# Substitutions in an antibody Fv against a Myxococcota glutaredoxin

The target is a glutaredoxin from Myxococcota, a member of a family of small thiol-disulfide redox proteins.

Target sequence: MSAKVEVYKTPYCGFCVRAVSLLRSKGVPFDEIDVSQDDATRHWLVETTGQRTVPQIFINGKPVGGFTELNALDRSGRLDGLLAEPEAL

The site runs from the T10 to C13 loop into a helix carrying G14, F15 and R18. It also takes in S36, a helix carrying D39, R42, H43, V46 and E47, the G50 to P55 loop, and helical residues T68 and E69.

Starting Fv: VH: EVQLVESGGGLVQPGGSLRLSCAASGFTSSSYEMNWVRQAPGKGLEWVSWIYASSGVPYYADSVKGRFTISRDNAKNSLSLQMNSLRDEDTAVYYCARWDIKDGDLAMDVWGQGTTVTVSS VL: DIQMTQSPSSVSASVGDRVTITCRASQGISDYLAWYQQKPGKAPKFLIYAASKLASGVPSRFSGSGSGTDFTLTISSLQPEDFATYYCLQYHDSSGTFGGGTKVEIK

Here is the predicted structure of the unmutated complex.
């Protein structure tokens, strides 16, 4: 089993496309959550992370940031390990 | 054609109140995050407040918290800013601006021409 | 709050010159930086978003670069209509912050 991965995004977001592309290249399942018409979720994201922007990526319920932060995890070699750890029961 | 038109500016004494309005046309403002930005005479731009598209949850800059209230009227396609306890430093041109939430890369893309608030004794 | 330090505060240049304006963020803002042009008595005009993407209808002589904390707006060959004040805006967090502005004057 692999990590639970959630990507909060909007349909015309360039950084969202890059984040999704990176995660697809890893071959792991992930959920894409469109927030463009979901103010409650957008508000929750700001309260949780302090960031107004998308994408916002969660691995096993922990925020890792947007595309730049996801890419930094990948370039440092840490992302594969995070994606291989299943969500705790 | 997409337009934003501000109104309600004027001369007011310190401690007074004003209510600004922003009329939107050419788009449905309830589908956008709406913002107020001000510019004091000869100074730069300062973000004042913004409001979520449908929920109406507001955000405020620290300089105006507790004194200003942003609201929207979706039936009138309009945005408002109630300004109370006005101070000399609130003197500015006030712009409304929209933010396209469907393109997460965008910032404020459409601005009105502004309305002038002068706080003077 | 994220502070935006914009420099220079003003520049005098001739038509055809290359003009460079910088903004520095007090903390990382990824690529969430926009540039606006404002002429006297007018509202700001949207120029650049996501650090480097040109808004619709903006001439190709305008370009943006940078990521993280250091950002640059460049006008490759200054035209008479480019006389204006330029502002950066960080929009990474919920508070949003403008730089102090750079006035571009044509000699």

All structures and binding outcomes here come from computation, not experiment. Numbering is sequential along each chain and follows no antibody scheme. Binder residues are marked VH or VL, and unmarked residues belong to the target. Each round is compared with the parent, meaning the best design up to that point.

## Round 1: Y to L at VL position 32

Changing Y to L at VL position 32 is likely a setback. This CDR-L1 tyrosine rests against target F15 and T53 and hydrogen bonds to the backbone of V54. The leucine variant cannot be placed reliably, so its contacts are unknown, but it has neither the ring nor the hydroxyl behind those interactions. The starting design remains the parent.

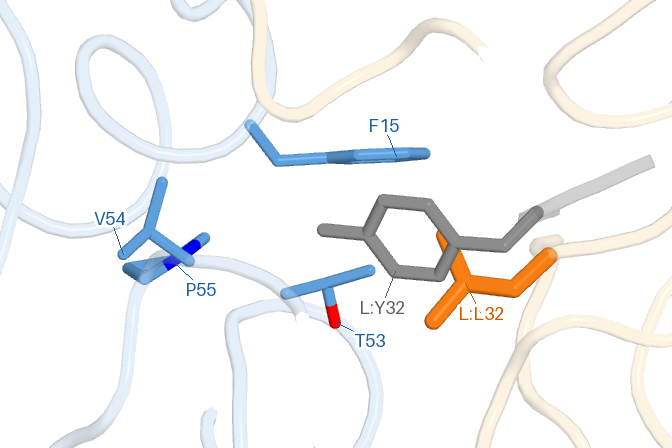
Y to L at VL position 32, with the old side chain gray, the new one orange, and target F15, T53, V54 and P55 blue. Here and below, any dashes link polar atoms that lie close in one sampled model; the text counts only contacts that most of the models share.

## Round 2: Y to Q at VL position 32

For Y to Q at VL position 32, the model predicts impaired binding. Again there is no dependable structure. Glutamine can hydrogen bond, but it presumably cannot reach the V54 backbone while covering F15 and T53 as tyrosine does. The substitution is dropped.

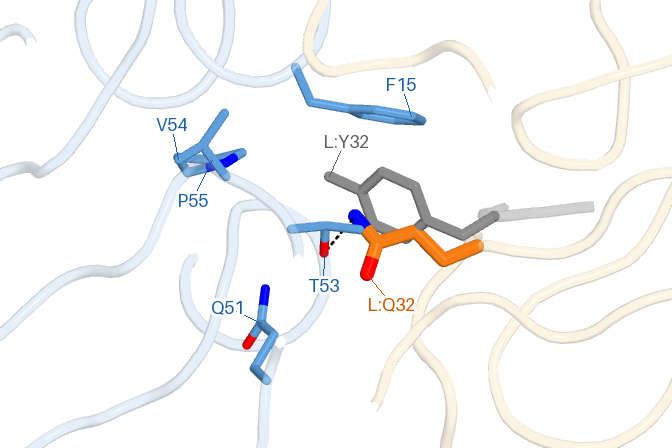
Y to Q at VL position 32, with target F15, Q51, T53, V54 and P55.

## Round 3: D to S at VL position 93

Introduced into the parent, D to S at VL position 93 produces a predicted gain in binding. Either residue at this CDR-L3 position only grazes target G50 and R52, so the local contacts do not explain the result. Elsewhere, VH S55 gains a hydrogen bond to D39, and VH D105 gains one to the F15 backbone, suggesting a subtle shift in fit. This variant becomes the parent.

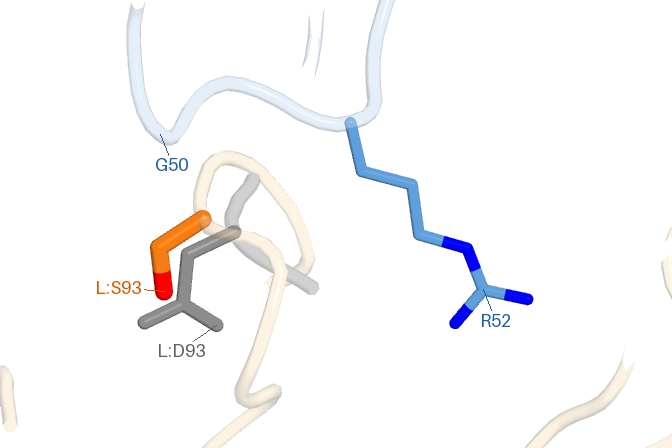
D to S at VL position 93, with target G50 and R52.

## Round 4: Y to T at VL position 32

Y to T at VL position 32 probably leaves the Fv binding less tightly, according to the model. Threonine still touches target T53, but the contact with F15 and the hydrogen bond to V54 disappear. It seems too short to span this patch, despite having a hydroxyl. Tyrosine stays.

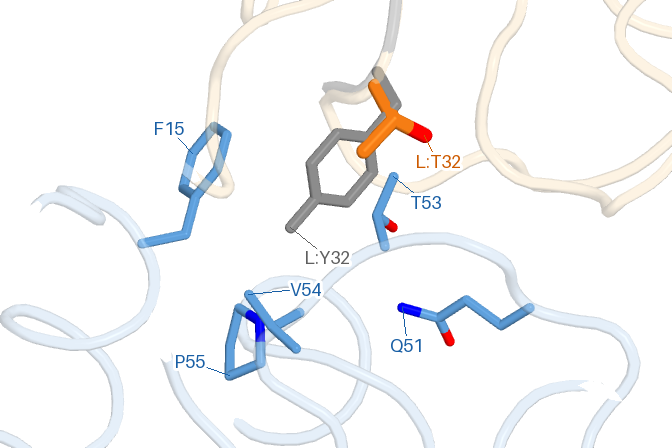
Y to T at VL position 32, with target F15, Q51, T53, V54 and P55.

## Round 5: D to N at VH position 105

Evaluated computationally, D to N at VH position 105 hurts binding. The CDR-H3 aspartate lies against target C13 and F15 and hydrogen bonds to the backbone of G14 and F15. This is the start of a helix, where exposed NH groups generally welcome a negative charge. The asparagine variant has no trustworthy placement, but the similar size of the residues points to charge as the missing feature. The parent is unchanged.

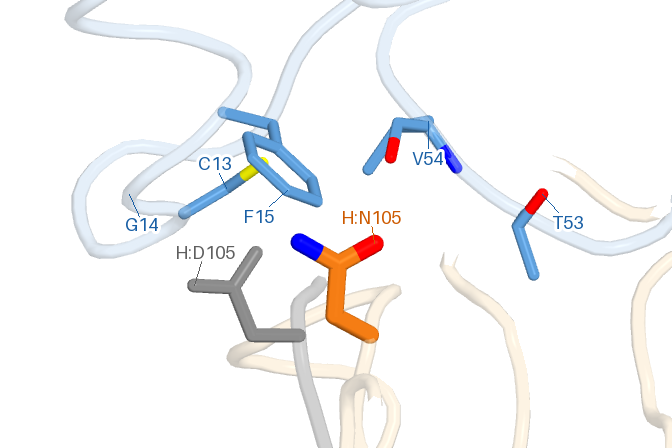
D to N at VH position 105, with target C13, G14, F15, T53 and V54.

## Round 6: E to F at VH position 33

E to F at VH position 33 is likely a major setback. In the parent, this CDR-H1 glutamate forms salt bridges with target R42 and R52. With phenylalanine, the Fv's position becomes uncertain. A bulky neutral ring would deprive the arginines of their countercharge, which plausibly accounts for the loss. Glutamate is retained.

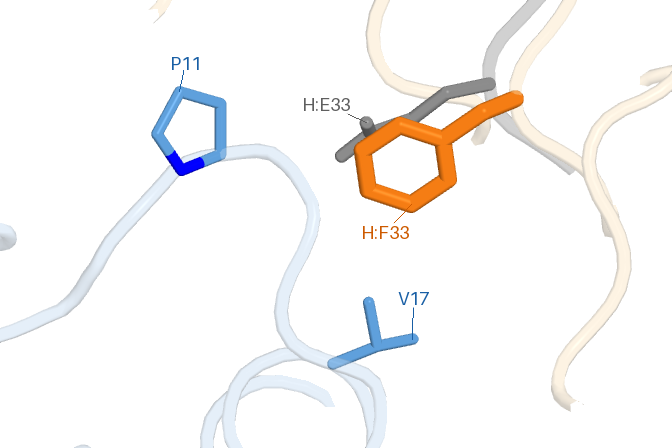
E to F at VH position 33, with the old binder overlaid on the new pose and target P11 and V17 drawn.

## Round 7: S to H at VL position 30

The model's output for S to H at VL position 30 is severely impaired binding. This CDR-L1 serine hydrogen bonds to target E69 in the parent. The larger histidine may crowd that helix, although the variant's structure is too uncertain to confirm a clash. Serine stays.

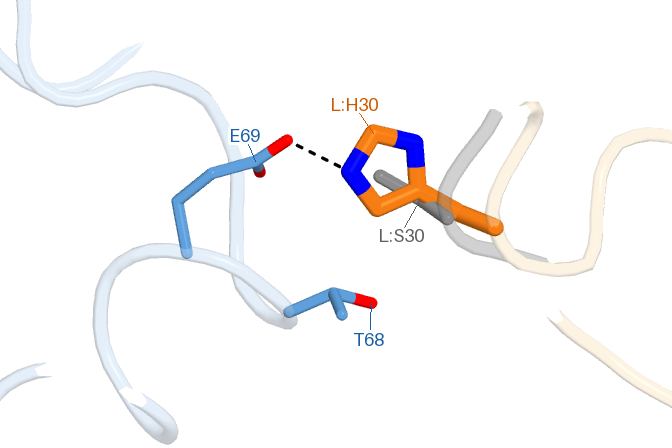
S to H at VL position 30, with target T68 and E69.

## Round 8: E to R at VH position 33, Y to Q at VH position 59, D to Q at VH position 103

Introduced together into VH, E to R at position 33, Y to Q at position 59 and D to Q at position 103 produce a large predicted loss in binding. In the parent, VH E33 pairs with target R42 and R52, while VH D103 touches Y12. VH Y59, in CDR-H2, hydrogen bonds to H43 and E47 and leans on V46.

No reliable complex emerges for the variant. An arginine facing the target's arginines is an obvious suspect, but this round cannot separate the effects. None of the substitutions is kept.

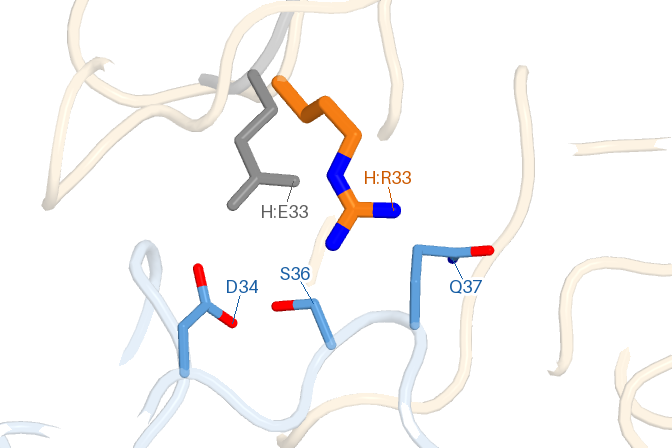
E to R at VH position 33, with the old binder overlaid on the new pose and target D34, S36 and Q37 drawn.

## Round 9: D to R at VL position 31, K to R at VL position 53

In VL, D to R at position 31 plus K to R at position 53 is expected to leave the Fv binding less tightly. VL R31 keeps the aspartate's contact with target F15 but brings positive charge close to R18. In CDR-L2, VL R53 makes no lasting contact, whereas lysine brushes G14.

CDR-H3 also loses the backbone hydrogen bonds from VH K102 to Y12 and VH G104 to T10, along with the packing of VH D105 against F15. Repulsion from R18 may contribute, though neither substitution is tested alone. Both are dropped.

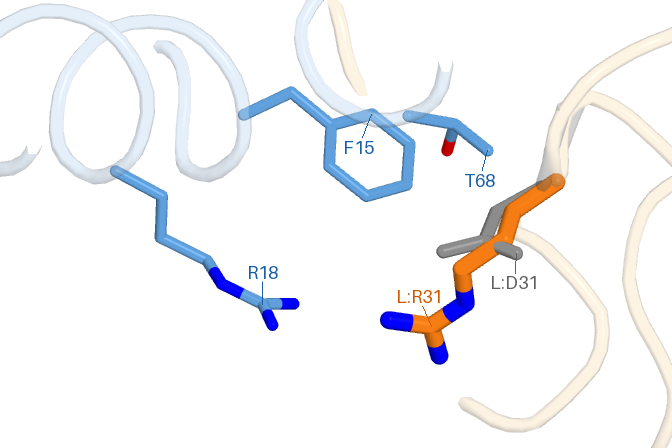
D to R at VL position 31, with target F15, R18 and T68.

## Round 10: Y to L at VH position 52

When modelled, Y to L at VH position 52 helps binding. This CDR-H2 residue still sits against target D39, R42 and H43, but gives up tyrosine's hydrogen bonds to the backbone of R42 and H43. Nonpolar packing appears sufficient here, perhaps because a helical backbone already satisfies most of its own hydrogen bonds.

Elsewhere, VH I101 gains a backbone hydrogen bond to T10 and VH K102 settles against Y12, while VH Y59 loses its bond to E47. The leucine variant becomes the parent.

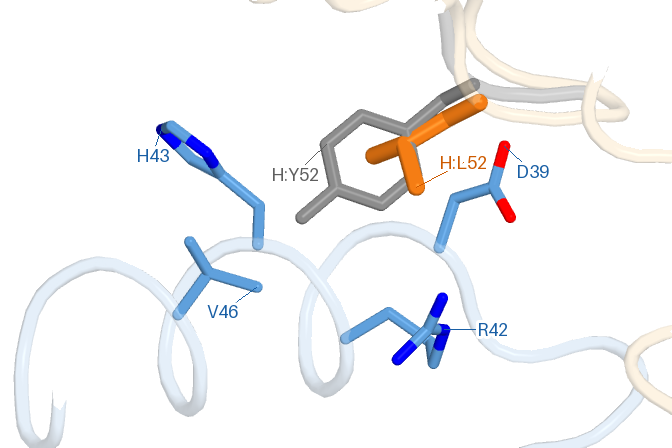
Y to L at VH position 52, with target D39, R42, H43 and V46.

## Round 11: Y to R at VH position 59

Y to R at VH position 59 is likely a large setback. The parent's tyrosine covers target V46 and hydrogen bonds to H43, while the variant cannot be positioned with confidence. Although E47 is nearby, arginine may be a poor replacement for the ring, and it adds positive charge to a region containing R42 and R52. The parent stands.

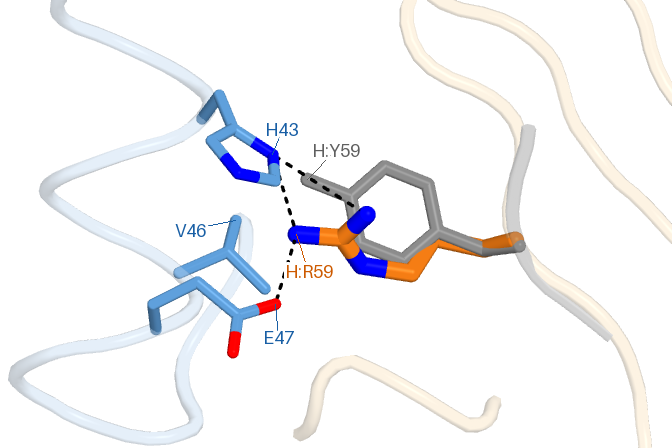
Y to R at VH position 59, with target H43, V46 and E47.

## Round 12: W to N at VH position 50

For W to N at VH position 50, the model reports sharply impaired binding. This CDR-H2 tryptophan lies against target R52, and its broad aromatic face is well suited to arginine. The variant yields no credible arrangement, plausibly because asparagine offers no comparable surface. Tryptophan is retained.

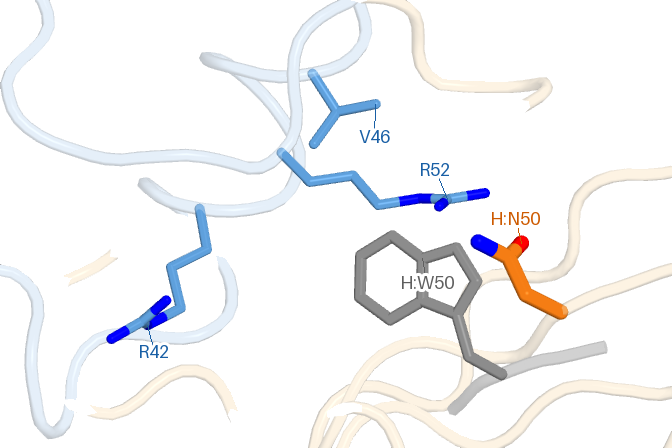
W to N at VH position 50, with target R42, V46 and R52.

## Round 13: S to Y at VH position 55, Y to V at VL position 32

Placed in the parent, S to Y at VH position 55 and Y to V at VL position 32 produce a computed loss in binding. In CDR-H2, VH Y55 keeps the backbone hydrogen bond to target D39 but loses serine's side-chain bond and packing there. VL V32 only skims T53 and no longer engages F15 or V54.

VH G56 gains a backbone bond to D39, but VH S54 loses a hydrogen bond to D39, VH G104 loses its bond to T10, and VH D105 comes away from C13. The result fits the earlier substitutions at VL position 32, although VH Y55 may also contribute. Neither is kept.

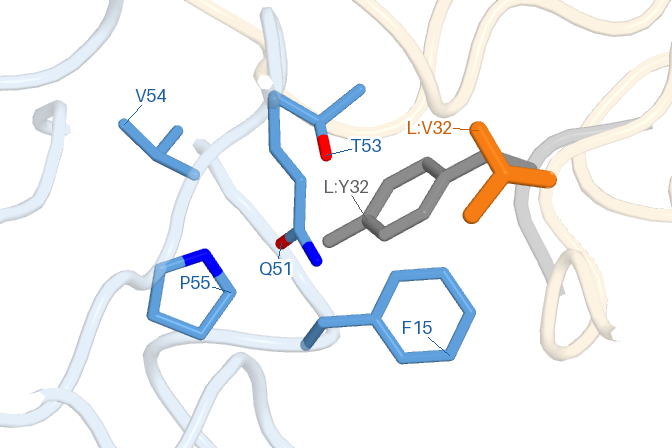
Y to V at VL position 32, with target F15, Q51, T53, V54 and P55.

## Round 14: L to F at VH position 52, G to D at VL position 96

L to F at VH position 52 with G to D at VL position 96 is predicted to leave the Fv binding more tightly. Phenylalanine covers target D39, R42 and H43, as leucine does. In CDR-L3, where glycine has no persistent contact, aspartate forms a salt bridge with R52. Meanwhile, VH Y59 switches its hydrogen bond from H43 to E47, and VH S55 loses its side-chain bond to D39.

The salt bridge is an attractive explanation, but the ring could also matter. Both substitutions are carried forward.

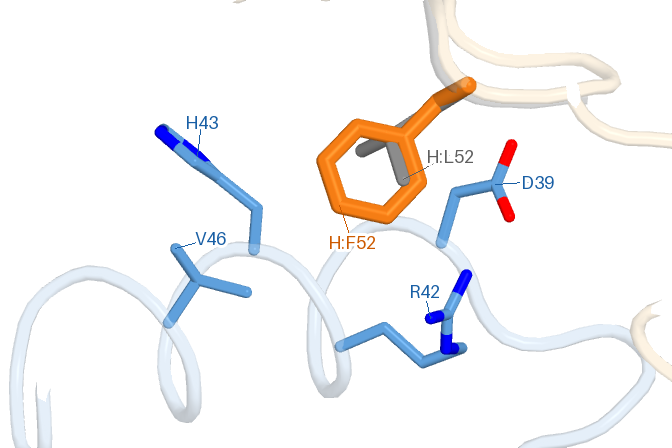
L to F at VH position 52, with target D39, R42, H43 and V46.

## Round 15: D to I at VH position 103, K to D at VL position 53, S to Y at VL position 93

Evaluated together, D to I at VH position 103, K to D at VL position 53 and S to Y at VL position 93 help predicted binding. VH I103 keeps the contact with target Y12, and its nonpolar surface may suit that ring better. VL D53 lightly touches R18 where lysine grazes G14, which could improve charge complementarity. VL Y93, like serine, only skirts G50 and R52. The contacts do not single out a cause, and all three enter the parent.

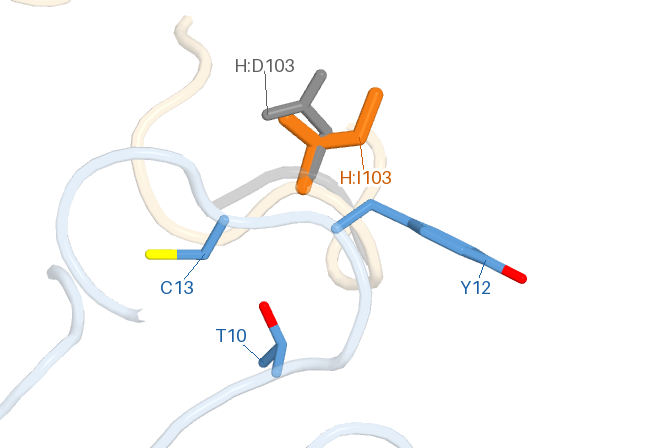
D to I at VH position 103, with target T10, Y12 and C13.

## Round 16: V to I at VH position 57, Y to W at VL position 91

V to I at VH position 57 with Y to W at VL position 91 is likely a wash. The larger residues keep the same partners, target H43 for VH I57 in CDR-H2 and T53 for VL W91 in CDR-L3. VH I101 gains packing against T10, and VL H92 gains a hydrogen bond to T53. However, VH K102 and VH I103 stop packing against Y12, and VH G104 loses its bond to T10. These shifts may cancel out, and the parent is retained.

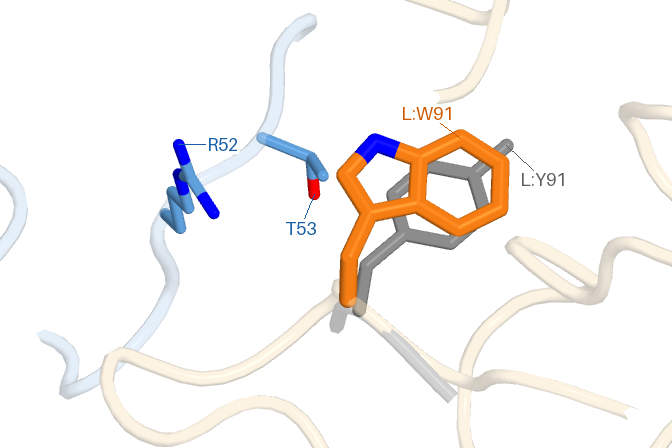
Y to W at VL position 91, with target R52 and T53.

## The resulting design

The best design overall comes from round 15 and is predicted to bind far better than the start. It differs by carrying VH F52, VH I103, VL D53, VL Y93 and VL D96.

Final Fv: VH: EVQLVESGGGLVQPGGSLRLSCAASGFTSSSYEMNWVRQAPGKGLEWVSWIFASSGVPYYADSVKGRFTISRDNAKNSLSLQMNSLRDEDTAVYYCARWDIKIGDLAMDVWGQGTTVTVSS VL: DIQMTQSPSSVSASVGDRVTITCRASQGISDYLAWYQQKPGKAPKFLIYAASDLASGVPSRFSGSGSGTDFTLTISSLQPEDFATYYCLQYHYSSDTFGGGTKVEIK

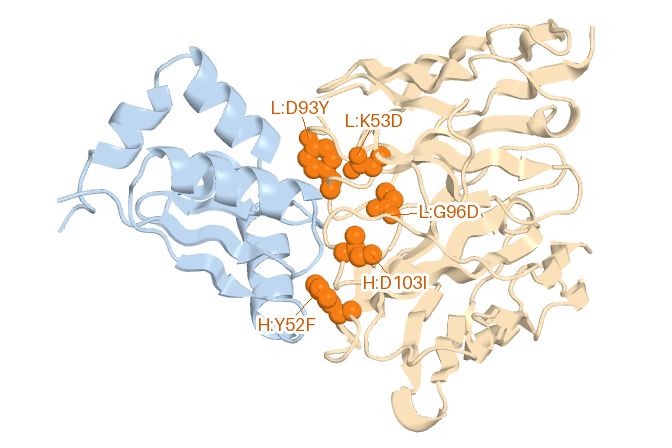
The whole final complex, with the target pale blue, the binder pale orange, and side chains that differ from the start as orange spheres.

## What this target wants from a binder

The predictions favor acidic and aromatic residues around the target's arginines. VH E33 pairs with R42 and R52, and R52 also meets VL D96, VH W50 and VH W99. Another acid, VH D105, suits the backbone at G14 and F15 better than its neutral counterpart.

Tyrosine is favored at VL position 32, where it spans F15, T53 and the V54 backbone, and at VH position 59, over V46. At VH position 52, leucine or phenylalanine serves without a hydroxyl. A small polar residue suits VL position 30, while CDR-H2 serines hold D39 and the CDR-H3 backbone engages T10 and Y12. Support for each of the five final substitutions comes only from combinations.

The predictions argue against removing the acids at VH positions 33 and 105, replacing the rings of VH W50, VH Y59 or VL Y32 with nonaromatic side chains, and putting histidine at VL position 30. More tentatively, they also disfavor positive charge near target R18, R42 or R52.